A valine on a strand of the target, a TPM domain-containing protein from Tenacibaculum, offers its backbone for pairing and its side chain to two aromatic residues of the starting design, an 80-residue minibinder.

Target sequence: MKINRLFFVLIVFVSSCKLESSKKVNFSDEINRYNYLDKPHELKFIYDFENIFSEAQSQNLYNKVLDIYSKDSLVFIFISDKKPLRRSFGESTIIINDIFKEKYDLDKIITLKMSKKTREVALAYSESLSPKINDSICLLVIKNVIKPNFKKNKYFDGINNSIDSIIKHTK

Starting binder: MEVFEYVRNGTRKFYLVARSKNRAEREAELARALAIAEEYEERGYPYRIVRFYRFNWDDDDELVAVVLEVDPPELEEEEE

Folding the sequences together gives this model.
């Protein structure tokens, strides 16, 4: 009994002190940008703020992700981030994924965010997609599909083929 | 373990990020993050596990992190 009480108290104490003393990142600017883009009142799926895609490429991606949504109830969000936060690119992608999930009352959602300017990519997904989507599958898509194409400036092929690869694993 | 927060609609959330290329270190950081989140859950504040992957396509710097979201109570009192 004493050992369990002392161990519990120590864990609680360390946990509380650590959280209170930790540095925190403010995402207000990034959050405000995405709140502004919600004015059209409908989910657009493709948010190409860096103008990576031609109009035809954007339409093709939109039709693809809309079809996937209608058939599989899976939402795929693409974002090209014009002004990314340097040290928080992945964390902001999780927050954005959560914002879309909450705003549109979604269950199965994946957000792929890139910045051509900083050459960064992040992929976040809702827990409801686990275990079919997992660490091994995401790293495989990144290494075999996204990185090879992005290194060659083939952004449309990279994104289009990554969607296909991800969907293949959700069956 | 890294901690970051944001305020959305008057609610403050904490993201406890386990980040390392070293698997053993990442798992240790995740265990600490989970211990903190469970302490908050015992106080009635839910948490969930969220995942993301980040990389730079010129480097082989591939980051895998697990994020626990915790909604502390003090922010809910500020919505008056």

Every structure here is computed, and every gain, loss or lack of change is an estimate rather than a measurement. The valine is target V121, and its partners are binder F55 and W57, at the end of the binder's third strand and in the following loop. The binder's first two strands face the target helix bearing E91, I94, I95 and D98. Mutations are always in the binder, and each variant is built on and compared with the running best.

R54S+N56R+D58F is predicted to improve binding and becomes the running best. On the third strand, S54 gives up arginine's salt bridge to target E120 and only grazes its neighbors. R56 loses hydrogen bonds to the backbone of target T118 and R119 but lies against R119 and E120. In the loop, F58 trades a salt bridge with R119 for packing against R119 and K151, whose long aliphatic stems can accommodate a ring. No single mutation can be credited.

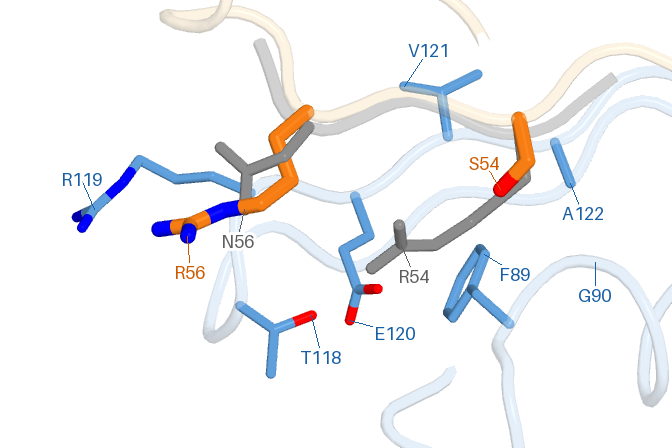
N56R and R54S near target R119, E120, V121 and A122, with old side chains gray, new ones orange and target residues blue. Here and below, any dashes link polar atoms that lie close in one sampled model; the description keeps to bonds found in a majority of the models.

L75N is expected to reduce affinity. Neither side chain at this loop position keeps a steady hold on the target. Binder Y6 and Y15 lose touch with target I95, but the contacts do not show why.

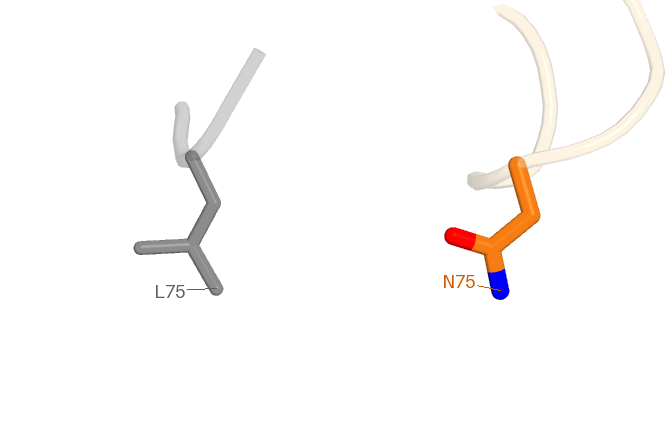
L75N, with the old binder laid onto the new pose and no target residue close enough to draw.

F4Y+F58P+E62L is predicted to impair binding. On the first strand, Y4 stays against target E91 and exchanges K23 for V25 and F27. P58 keeps target K151 but not R119, while L62 keeps L139 and I142 but forfeits the salt bridge to K147. Weaker loop contacts may be the cost, though the three effects cannot be separated.

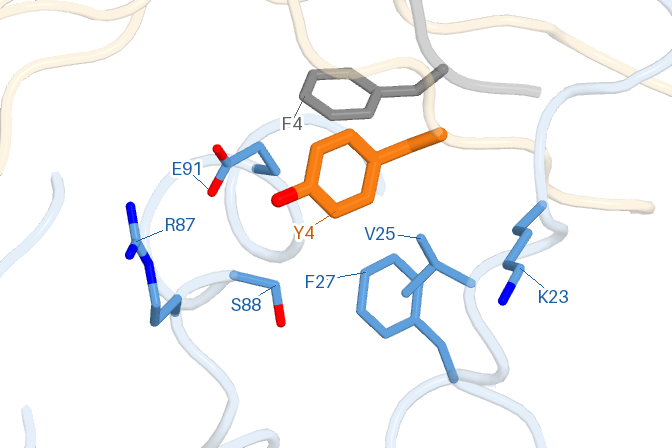
F4Y among target K23, V25, F27 and E91.

R51N is predicted to diminish binding sharply. This third-strand position still pairs with the backbone of target Y125 and rests against that residue, but the salt bridge to E127 disappears. The short, neutral amide probably cannot replace arginine's reach and charge.

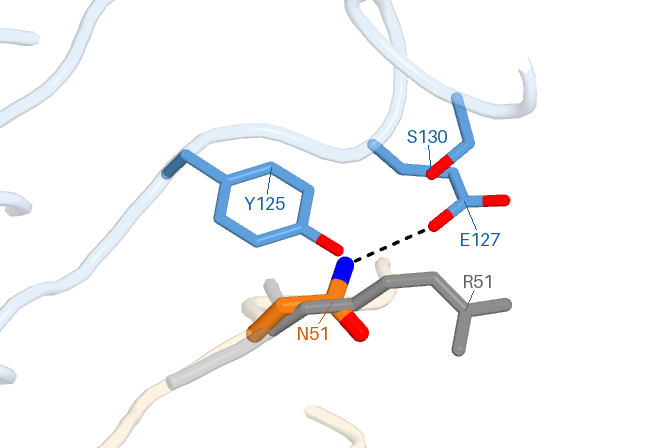
R51N beside target Y125, E127 and S130.

R8M+R12K+Y53F is predicted to be harmless, with no clear gain, so the running best stays. On the first strand, M8 loses the salt bridge to target E102 but adds packing with I31 and D98. Position 12 remains off the interface. F53 sheds hydrogen bonds to target Y125 and D135 while keeping its backbone pairing with L123 and its ring against C138 and I142, which suggests that the ring matters more than the hydroxyl.

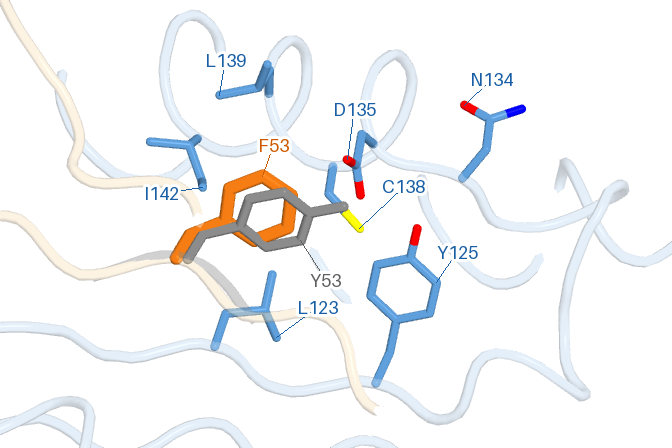
Y53F among target L123, Y125, D135, C138 and I142.

F4E is expected to hurt badly. Phenylalanine sat against target K23 and E91, and with glutamate the complex has no reliable predicted arrangement. Removing a ring and placing a negative charge beside E91 is a plausible cause.

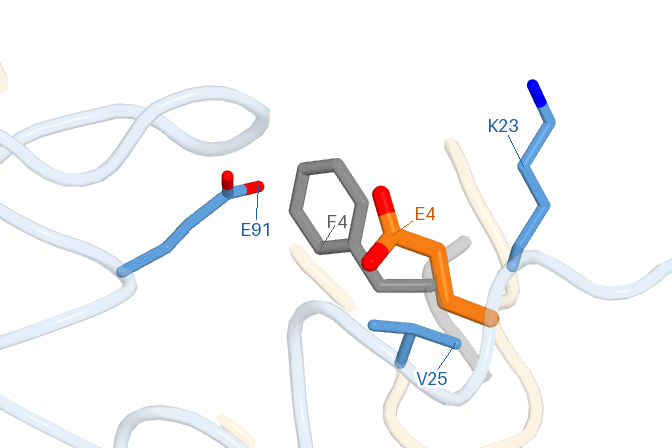
F4E near target K23, V25 and E91.

F55E is predicted to be very harmful. The ring filled a largely nonpolar patch formed by target V121, I142, I146 and the stem of K147, and without it the binder cannot be placed with confidence. Burying a carboxylate there would likely be costly.

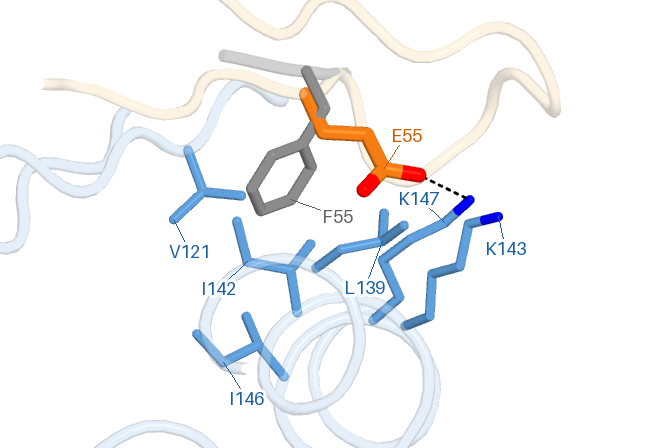
F55E facing target V121, I142, I146 and K147.

L75I is predicted to diminish binding. Isoleucine, like leucine, makes no lasting target contact from this loop. Both a polar and a nonpolar replacement fare worse, for reasons the interface does not reveal.

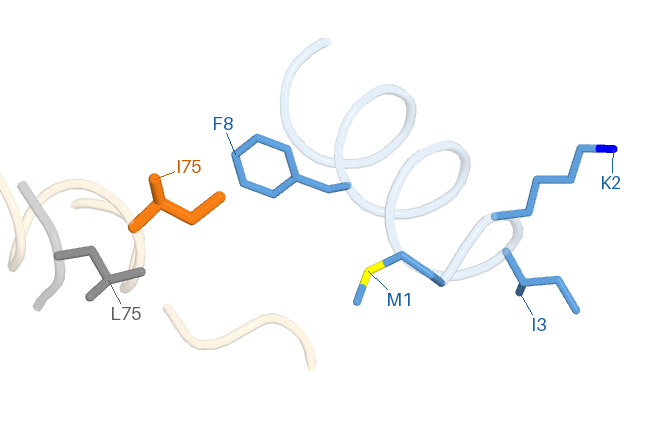
L75I with target M1, K2, I3 and F8.

A28R is expected to enhance affinity and is carried forward. The position lies in the binder's helix and has no steady target contact before or after. Any benefit is presumably indirect, since the contacts do not account for it.

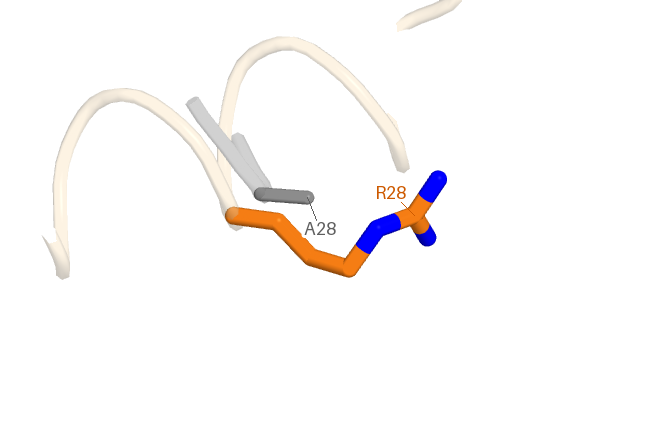
A28R, with no target residue close enough to draw.

Y6S is predicted to impair binding severely. From the first strand, tyrosine covered target I31, I95 and I99 and hydrogen-bonded to N32, whereas serine meets only F27. The binder shifts, and its F4 leaves target I94 and I95. The large ring appears to seat this strand on the hydrophobic face of the helix.

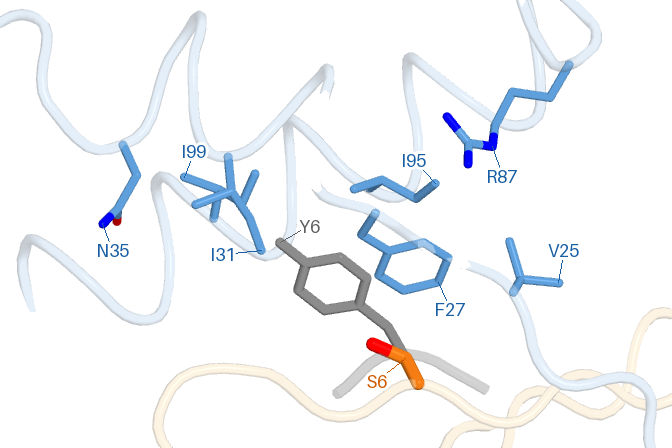
Y6S near target F27, I31, I95 and I99.

N9R is predicted to be harmful. Asparagine in this loop had no steady partner, while arginine gains a salt bridge to target D38 and a hydrogen bond to its backbone. Binder V50 loses contact with target A124, and binder R48 with target K101. The cause is unclear, but a new ion pair evidently does not guarantee a better prediction.

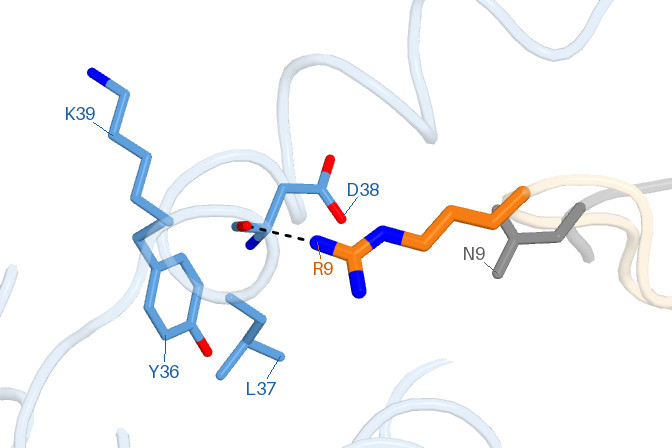
R9, introduced by N9R, near target L37, D38 and K39.

R8L is expected to reduce affinity greatly. Arginine hydrogen-bonded to target N35, lay along I99 and formed a salt bridge with E102. Leucine keeps only packing, against I31, I99 and E102, and the binder moves. Since methionine was tolerated in an earlier combination, lost charge alone seems insufficient as an explanation, and leucine's shorter, branched shape may contribute.

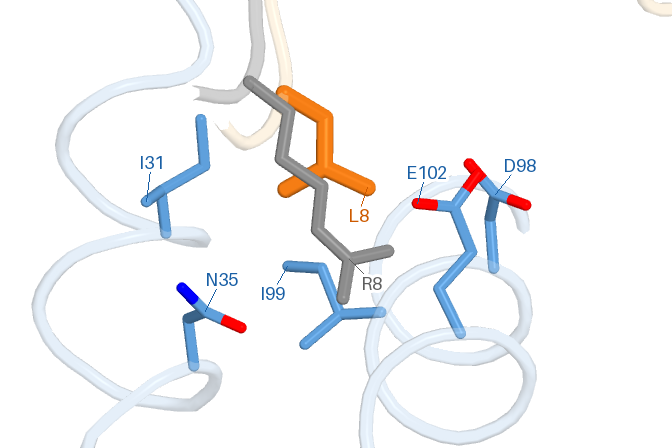
R8L near target I31, N35, I99 and E102, with the old binder laid onto the new pose.

R8K+Y15F+E39T is predicted to diminish binding markedly. K8 preserves the salt bridge to target E102 but lets go of N35 and I99. On the second strand, F15 stays against target I94 and I95 but loses the hydrogen bond to D98, while T39 in the helix merely brushes target S15. The binder shifts. Either lost hydrogen bond could matter, and neither is tested alone here.

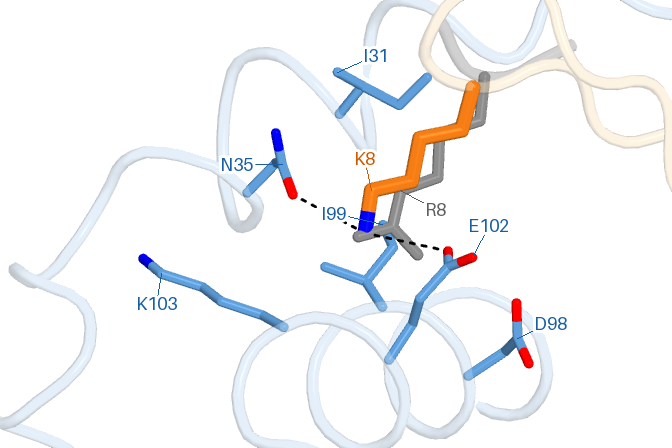
R8K near target I31, N35, I99 and E102.

E2R is predicted to boost binding and joins the running best. Glutamate at the start of the first strand had no steady contact, and in the starting design it lay near the like charge of target E91. Arginine forms a salt bridge with E91, so the charge reversal probably turns a potential repulsion into an attraction.

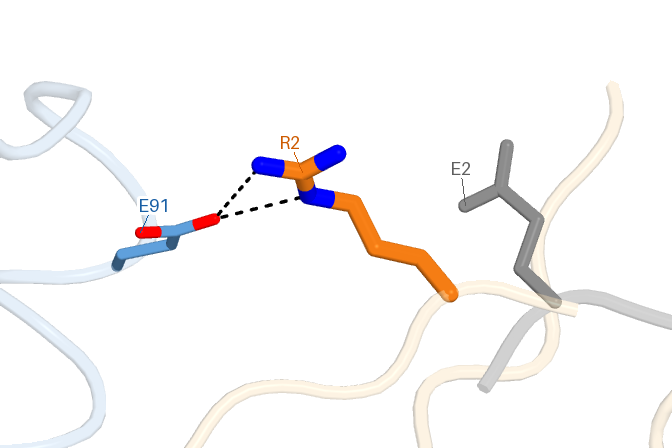
E2R beside target E91.

V3I+V50R+E62D is expected to hurt considerably. Position 3 stays clear of the target. On the third strand, R50 leaves target A124 to touch I94, form a salt bridge with D98 and hydrogen-bond to the backbone of Y125. The shorter D62 keeps the salt bridge to target K147 but loses the one to K143, along with packing against L139 and I142. The binder is displaced, perhaps through crowding at 50 or lost reach at 62.

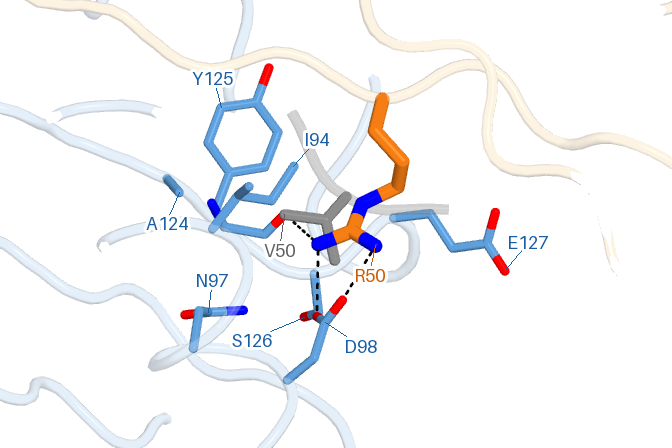
V50R among target I94, D98, A124 and Y125.

F4Y+K13D+F14Y is predicted to be strongly harmful, and no trustworthy placement emerges. F4 had nestled against target E91, I94 and I95, while F14 had no steady contact. On the second strand, K13 bridged to target D98 and E102, so an aspartate facing those acids is a likely culprit, though the other mutations may share the blame.

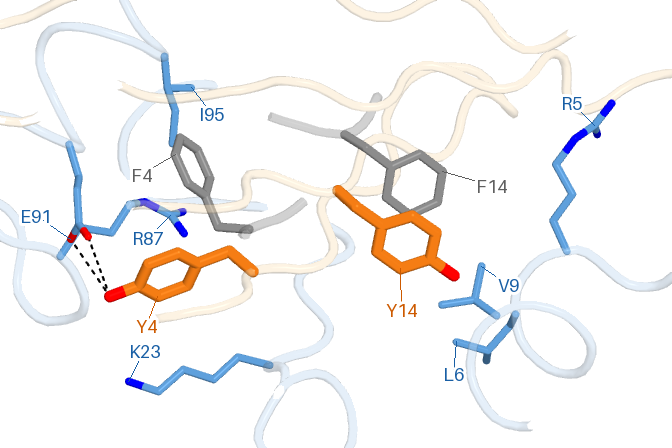
F4Y and F14Y with nearby target residues, including K23, R87, E91 and I95.

The best design overall carries E2R+A28R+R54S+N56R+D58F. It is predicted to bind far better than the start, and its interface is modelled with confidence.

Final binder: MRVFEYVRNGTRKFYLVARSKNRAERERELARALAIAEEYEERGYPYRIVRFYSFRWFDDDELVAVVLEVDPPELEEEEE

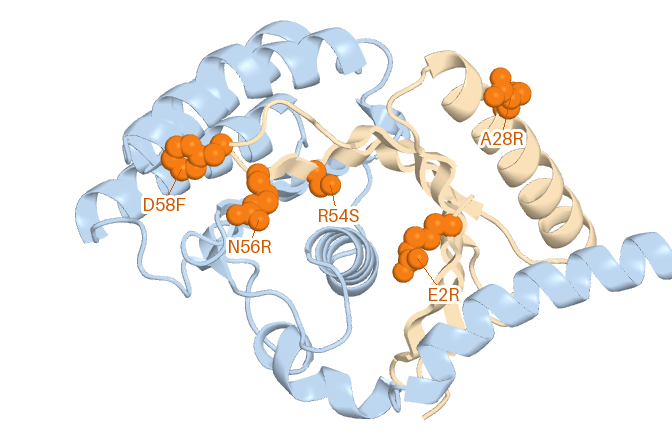
The final complex, with the target pale blue, the binder pale orange and side chains that differ from the start as orange spheres.

The predictions favor a binder whose strand pairs with target V121, L123, Y125 and E127 and presents aromatic rings to the neighboring surface. Binder F55 covers target V121, I142 and I146, and the ring at binder 53 lies against target C138 and I142, where its hydroxyl seems optional. Binder W57, never varied, reaches target F150 and Y155. On the other side, binder F4 and Y6 cover target I94, I95 and I99.

Around these rings, the predictions favor long, positive side chains facing the target's acids: binder R2 at target E91, R51 at E127, R8 near D38 and, less certainly, K13 at D98 and E102. Binder E62 complements target K143 and K147, though it is changed only in combinations. The predictions argue against acids at binder 4 and 55, short side chains at 6 and 51, leucine at 8, arginine at 9 and the replacements tried at 75. A new salt bridge is best judged by whether the rest of the interface holds.